# Editing a minibinder against a bacterial four helix bundle protein

The target is a bacterial four helix bundle protein.

Target sequence: MEMRLEELEVYQEAMRIGEVVWGIVAKWDFFAKDTVGKQWVRAADSMAANLSEGFGRFHHKENKQYGYYSRGSLFEAKTWLNKAHHRSLIEKEAFQELSSALDTLGRRLNAYIKSIGPTTVRVKESGPEWDTNDATKAQMTNDQ

Starting binder: NDDEDEELVDKIVAELDAILDDIIVVAPRESPPDEFASDVRETALEAFDDFIADFPGLSPETVAEIKRRFLAIIRRKLSQ

Predicted starting complex, target first:
Amino acid sequence: MEMRLEELEVYQEAMRIGEVVWGIVAKWDFFAKDTVGKQWVRAADSMAANLSEGFGRFHHKENKQYGYYSRGSLFEAKTWLNKAHHRSLIEKEAFQELSSALDTLGRRLNAYIKSIGPTTVRVKESGPEWDTNDATKAQMTNDQ
Amino acid sequence: NDDEDEELVDKIVAELDAILDDIIVVAPRESPPDEFASDVRETALEAFDDFIADFPGLSPETVAEIKRRFLAIIRRKLSQ
Repeated sequence: MEMRLEELEVYQEAMRIGEVVWGIVAKWDFFAKDTVGKQWVRAADSMAANLSEGFGRFHHKENKQYGYYSRGSLFEAKTWLNKAHHRSLIEKEAFQELSSALDTLGRRLNAYIKSIGPTTVRVKESGPEWDTNDATKAQMTNDQ
Repeated sequence: NDDEDEELVDKIVAELDAILDDIIVVAPRESPPDEFASDVRETALEAFDDFIADFPGLSPETVAEIKRRFLAIIRRKLSQ
């Protein structure tokens, strides 16, 4: 069980990004740390923390819900990255690298969430993605 | 250029490979072994379609090459 969480690529990448964010914020002056830094570190660390919380859940529905929480933290971390950039708190190269890393993590996270439990596969009979943007095409009555 | 295209293809395949690993980790183990492999394959190919949709500028030939390489990875990992 423990080896399976640490084997998750999406978890490893979320953990890595959290450490990168910490390293950047740790170098900021007090005002930036106390405002943007606090929010950004919390959002970035929550990406992995929510994945681990969901992975420990017995029921697939609960696990998937924490996947959604992790995705929410990812979007918040992107927001704080953009704010840090606009406020000249990070260098252009670091901004570009982190933006790309968060985009990659988002794709992995979406795939991970869809792979939790059997409902995504069985709804598929050629069905659409399960998020709210395609609800009109989902075959909700085909959930098991 | 060709070198940049090859680098993009390699990156996409590496991302798909990582996605497949996570699918395998979380796939339900309660299924019989042949259903497990089929479910993983179906989920992986769905993930491929969703992933490729983010790259609308890729030529059909490039998409086919990525898919060929991903299918080979799937076969190798599910044969273990």

All structures and binding effects described here are computed predictions, not measurements.

## The binder's first helix and the patch around target Arg107

Q: What does Glu15Tyr do to binding?

A: It greatly weakens predicted binding, so the starting design remains the current lead. Glu15, on the binder's first helix, rests against target Thr104, hydrogen bonds to it and forms a salt bridge with target Arg107. With tyrosine there, the binder has no reliably predicted placement. Either the lost charge or the added bulk could be responsible.

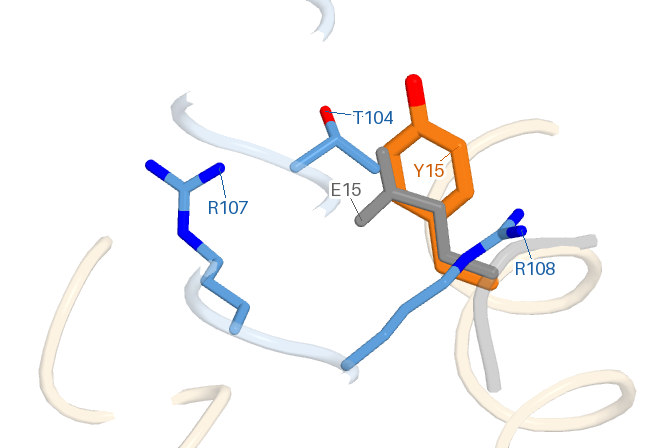
Glu15Tyr is shown with the old side chain in gray, the new one in orange, and target Thr104, Arg107 and Arg108 in blue. The close-ups each come from a single predicted structure, whose polar contacts are dashed; some don't hold up in repeat predictions, and the text doesn't count them.

Q: Is binding worse or better with Asp21Asn?

A: Better, by prediction, and this mutant becomes the current lead. Asp21, on the first helix, holds a negative charge close to target Glu9. Asparagine is similar in size but neutral, and its amide hydrogen bonds to that glutamate. The gain probably comes from exchanging a repulsion for an attraction.

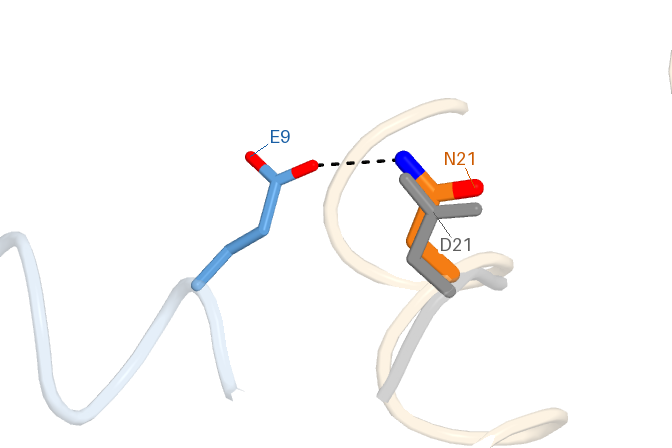
Asp21Asn is shown beside target Glu9.

Q: Could Glu15Lys weaken the interaction with the target?

A: Yes, it is expected to weaken it severely, and the edit is dropped. No dependable bound arrangement emerges. Lysine removes the salt bridge and brings a long, positive side chain toward target Arg107 and Arg108, so both size and charge may count against it.

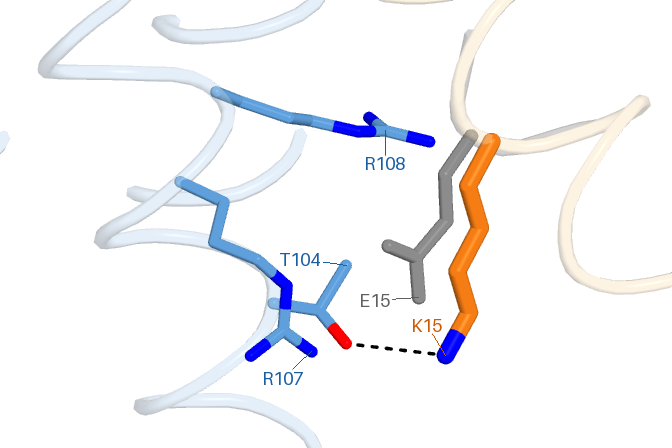
Glu15Lys is shown with target Thr104, Arg107 and Arg108.

Q: Any binding benefit from Val26Tyr?

A: None. It is a large predicted liability, and the current lead stands. Val26, on the first helix, nestles against target Tyr112 and Ser115. The mutant's position on the target is uncertain, but a plausible reading is that a space suited to valine cannot take an aromatic ring.

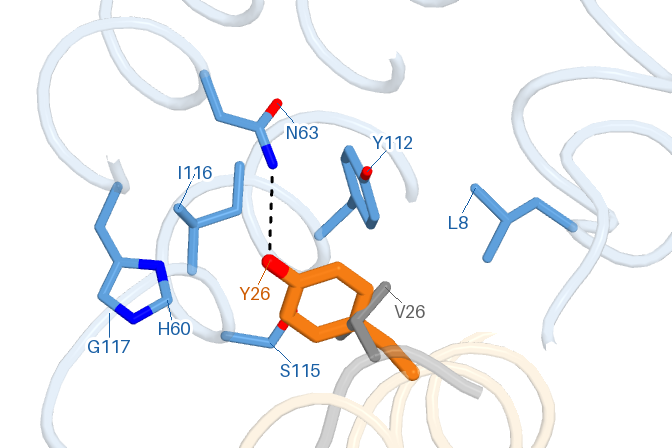
Val26Tyr is shown among target residues including Tyr112, Ser115 and Ile116.

Q: Suppose the budget covers only mutants that improve binding. Does Phe55Tyr qualify?

A: It doesn't; predicted binding goes down, so phenylalanine stays. Binder Phe55 sits in a loop and leans on target Arg107. Tyrosine keeps that contact and adds a hydrogen bond to the arginine, so the contacts do not explain the loss. An extra hydrogen bond is no guarantee of improvement.

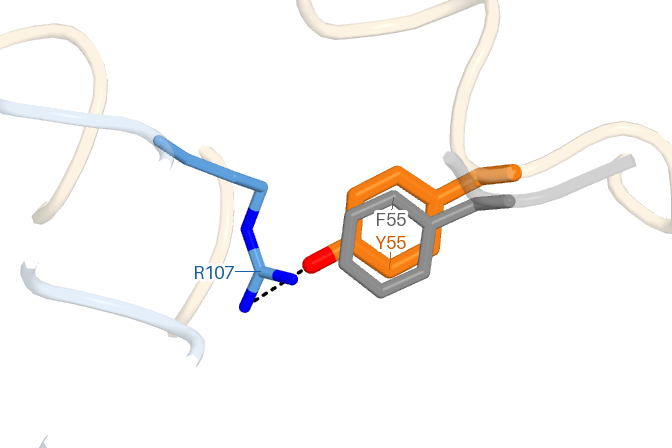
Binder edit Phe55Tyr is shown beside target Arg107.

Q: What does Glu15Phe do to binding?

A: It sharply weakens modelled binding and is not kept. The glutamate's links to target Thr104 and Arg107 give way to a complex that cannot be placed with confidence. Since phenylalanine fares like tyrosine, the tyrosine's hydroxyl is unlikely to be the trouble.

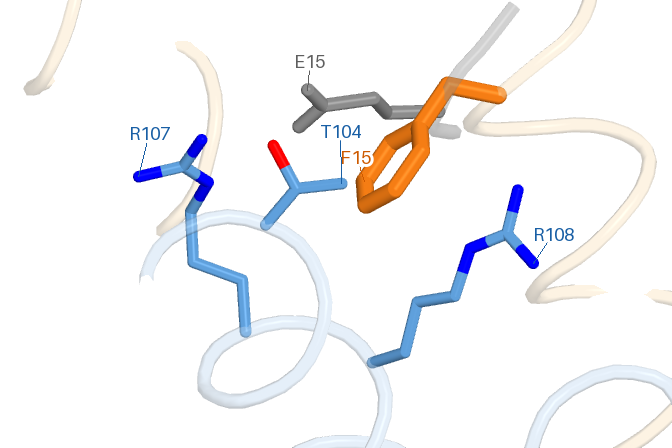
Glu15Phe is shown with target Thr104, Arg107 and Arg108.

## Around target Ser115 and the target's N-terminus

Q: Is binding worse or better with Pro28Lys + Thr43Leu?

A: Much better in the prediction, and both edits enter the current lead. Binder Pro28 has no lasting target contact, whereas Lys28 lies against target Met3. On the second helix, Leu43 meets target Ser115 as threonine does, but offers more nonpolar surface. Binder Arg29 also gains a hydrogen bond to the backbone of target Phe55, and binder Glu30 touches and hydrogen bonds to target His60. Removing proline may let the first helix settle, and leucine may pack better, but neither edit can be credited alone.

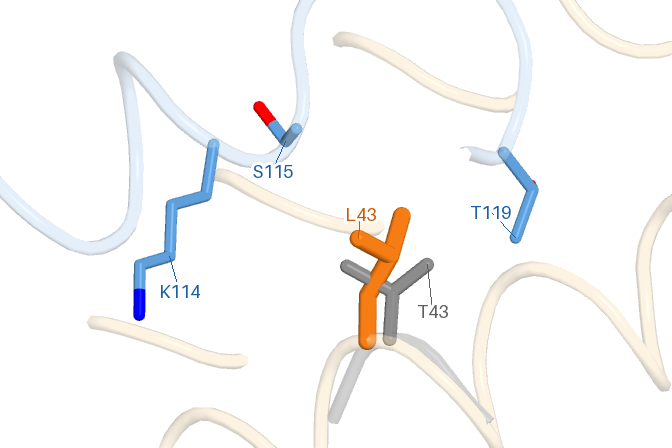
Thr43Leu is shown with target Lys114, Ser115 and Thr119.

Q: Could Val25Arg + Glu35Arg weaken the interaction?

A: Unlikely; it is predicted to stay similar, and the pair is not adopted. Val25, on the first helix, touches target Met3 and Leu8. Arg25 keeps Met3, contacts target Glu7 and hydrogen bonds to its backbone, and forms a salt bridge with target Glu9. In the binder's loop, however, position 35 gives up a salt bridge with target Arg122 and only grazes target Thr119. The binder shifts, and its Arg29 and Glu30 lose contacts, so gains and losses may cancel.

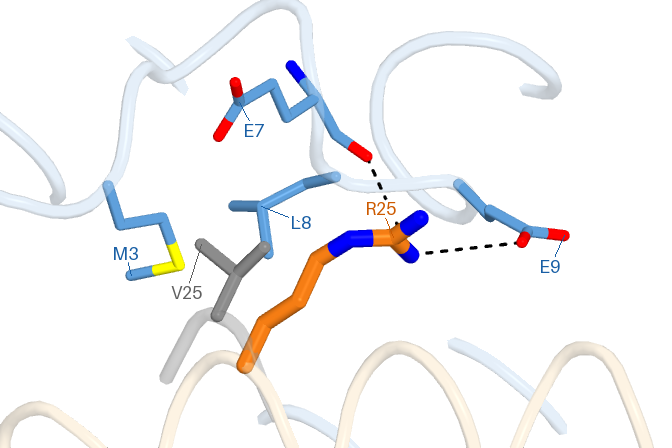
Val25Arg is shown with target Met3, Glu7, Leu8 and Glu9.

Q: Any binding benefit from Ala27Arg?

A: Yes, a predicted benefit, and the edit joins the current lead. Ala27, on the first helix, makes no consistent contact, while arginine hydrogen bonds to the backbone of target Ser115 and Gly117. Its length and hydrogen bond donors probably suit the carbonyls exposed where a target helix ends. Binder Val26 also picks up contact with target Ile116.

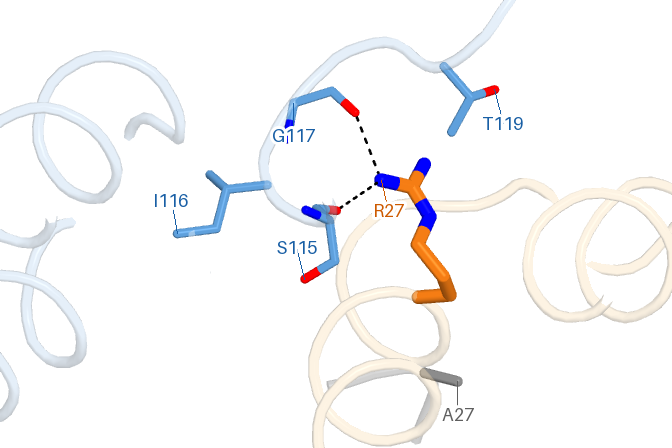
Ala27Arg is shown with target Ser115, Ile116, Gly117 and Thr119.

Q: If only improvements are worth paying for, does Glu42Ala qualify?

A: It doesn't; computed binding is flat, and the current lead is unchanged. Glu42, on the second helix, only brushes target Thr120, and alanine only brushes target Val123. There seems to be little here to lose.

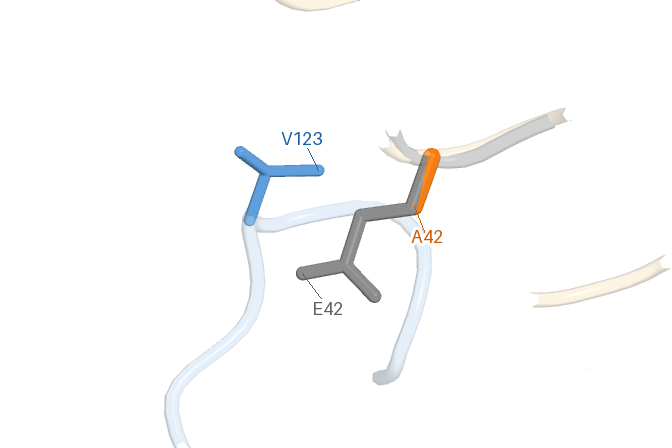
Glu42Ala is shown near target Val123, with the old binder laid onto the new pose.

Q: What does Glu30Asp + Leu43Ala do to binding?

A: It weakens predicted binding, so both edits are discarded. The shorter Asp30 keeps the hydrogen bond to the backbone of target Gly117, but rests on target His60 and Gly117 instead of Ile116. Ala43 loses leucine's contact with target Ser115. Lost packing is a reasonable explanation, though either edit could be the cause.

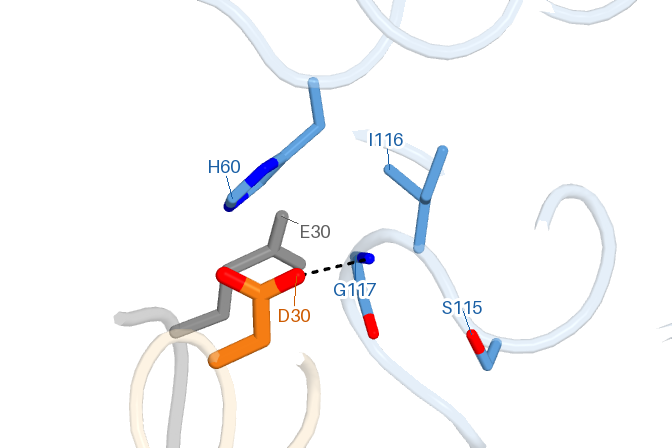
Glu30Asp is shown with target His60, Ser115, Ile116 and Gly117.

Q: Is binding worse or better with Val25Gln?

A: Neither; the prediction is about the same, and valine stays. Glutamine keeps the contact with target Met3 and loses the one with target Leu8, which suggests that this position need not be hydrophobic.

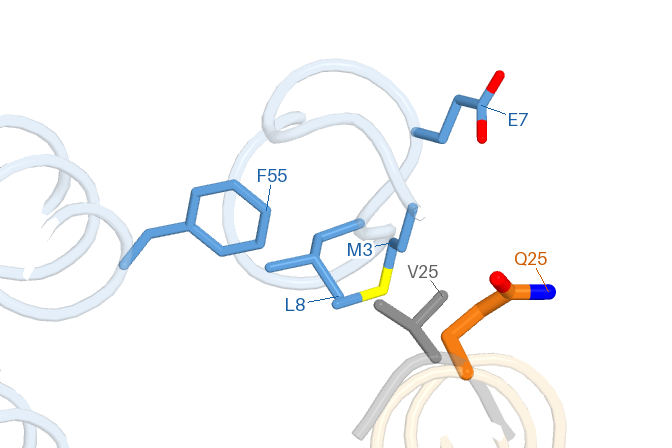
Val25Gln is shown with target Met3, Glu7, Leu8 and Phe55.

Q: Could Val25Trp + Asp49Leu weaken the interaction?

A: Unlikely; modelled binding holds steady, and neither edit is carried forward. Trp25 keeps target Met3 and Leu8, spreads onto target Arg4, Glu7 and Phe55, and hydrogen bonds to the Arg4 backbone. Position 49, on the second helix, has no stable contact either way. As the binder shifts, its Ala18 leaves target Glu9, while its Asn21 and its negatively charged Asp22 move closer. That rearrangement may offset the broader packing.

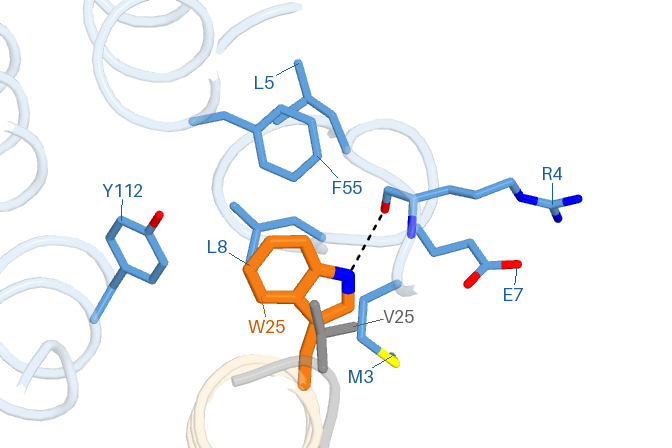
Val25Trp is shown among target residues including Met3, Arg4, Glu7, Leu8 and Phe55.

Q: Any binding benefit from Val26Phe + Phe70Tyr?

A: None. The pair is a major predicted liability and is set aside. Phe26 retains target Tyr112, Ser115 and Ile116 and reaches target Met3, but the binder moves and its Glu30 loses the hydrogen bond to target Gly117. Position 70, on the third helix, makes no regular target contact before or after. Crowding at position 26 would agree with Val26Tyr, although an effect of Tyr70 on the binder's fold cannot be excluded.

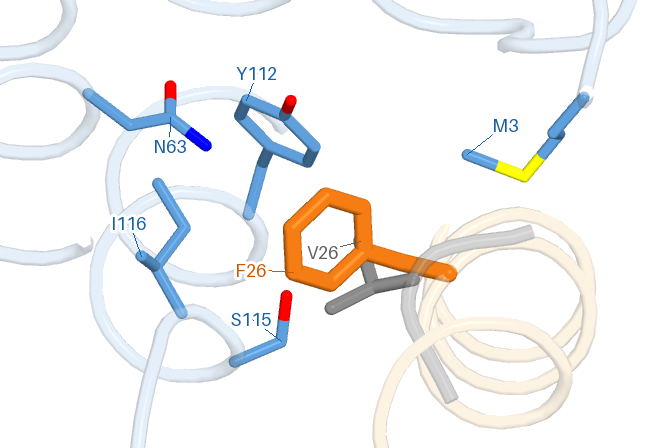
Val26Phe is shown with target Met3, Asn63, Tyr112, Ser115 and Ile116.

## Target Arg107 and the binder's second helix

Q: On a budget reserved for better binders, does Glu15Thr + Phe55Lys qualify?

A: It doesn't; predicted binding is level, and the current lead holds. Thr15 lacks the glutamate's hydrogen bond and salt bridge but sits against target Thr104 and Arg108. Binder Lys55 replaces packing against target Arg107 with a nearby like charge, and binder Asp22 gains packing with target Val10. The salt bridge thus looks dispensable in this mutant. Size may better explain the losses with tyrosine, phenylalanine and lysine at position 15, though those edits are made in earlier leads.

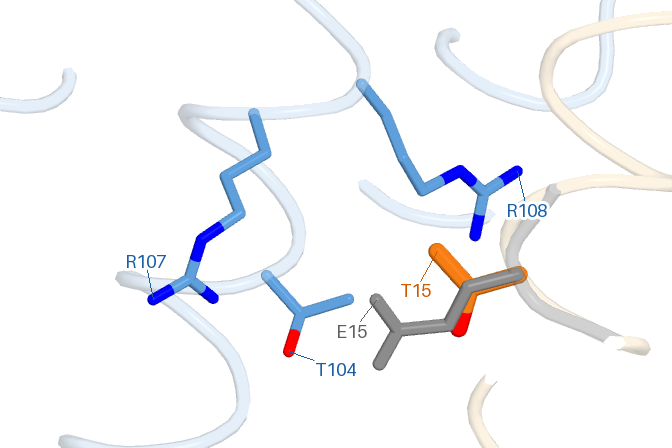
Glu15Thr is shown with target Thr104, Arg107 and Arg108.

Q: What does Phe51Arg do to binding?

A: Nothing notable; computed binding holds steady, and the edit is left out. On the second helix, Arg51 lies against target Arg107 as phenylalanine does, despite the like charge. Binder Glu15 loses its hydrogen bond to target Thr104, and binder Phe55 loses touch with Arg107. New packing of binder Asn21 and Asp22 against target Glu9 and Val10, respectively, may compensate.

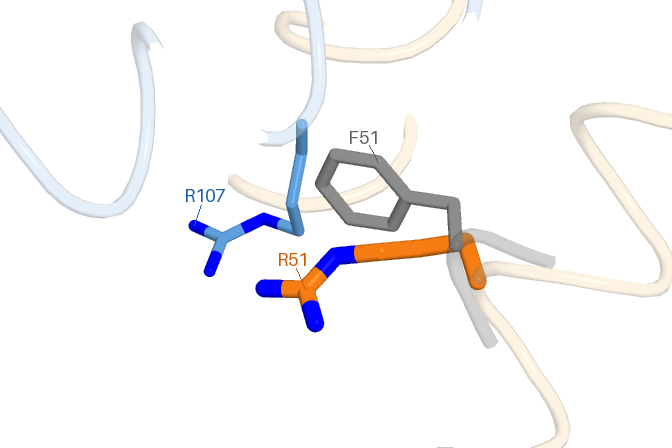
Phe51Arg is shown beside target Arg107.

Q: Is binding worse or better with Glu42Ile?

A: Neither; it is predicted to be about unchanged, and glutamate stays. Isoleucine gives up the faint contact with target Thr120. The hydrogen bond from binder Glu15 to target Thr104 and the salt bridge from binder Glu46 to target Lys114 also disappear, without evident cost. As with alanine, position 42 appears peripheral.

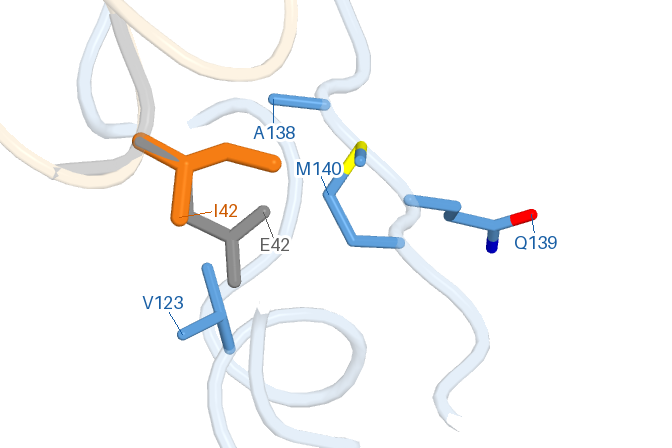
Glu42Ile is shown with target Val123, Ala138, Gln139 and Met140, with the old binder laid onto the new pose.

## The whole interface

The best design overall carries Asp21Asn + Ala27Arg + Pro28Lys + Thr43Leu. It is predicted to bind far better than the start, and its interface is modelled with confidence.

Final binder: NDDEDEELVDKIVAELDAILNDIIVVRKRESPPDEFASDVRELALEAFDDFIADFPGLSPETVAEIKRRFLAIIRRKLSQ

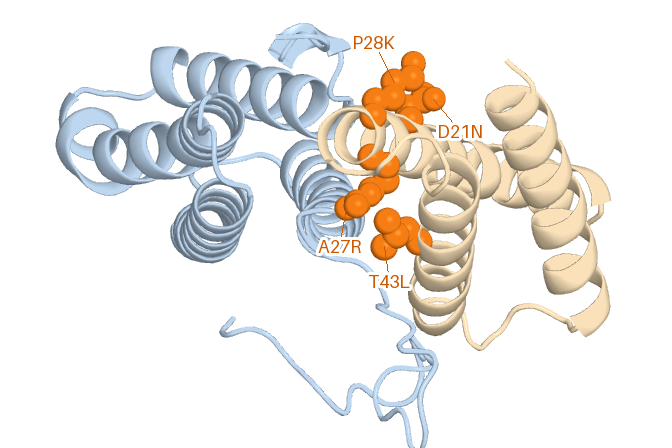
The final complex is shown with the target in pale blue, the binder in pale orange and the side chains that differ from the start as orange spheres.

The predictions favor a binder whose first helix carries most of the interface. Beside target Glu9, they prefer a neutral hydrogen bond partner, Asn21, while binder Asp22 holds the backbone of target Glu9 and Val10. Compact Val26 fits against target Tyr112, Ser115 and Ile116, and the long polar side chains of binder Arg27 and Glu30 reach the backbone around target Gly117. Binder Lys28 and Leu43 are favored as a pair, though only the leucine keeps a steady target contact in the final model.

Elsewhere, binder Ile19 lies against target Arg108 and Ala111, and binder Glu46, Asp50 and Asp54 pair with target Lys114 or Arg107, though no edit tests these positions directly. Binder position 15 suits glutamate, or threonine when accompanied by Lys55. Binder positions 25, 42 and 51 tolerate the substitutions tried, without predicted gain.

The predictions argue against aromatic residues or lysine at binder position 15, a negative charge at 21, aromatic rings at 26, tyrosine at 55, and shortening 30 and 43 together.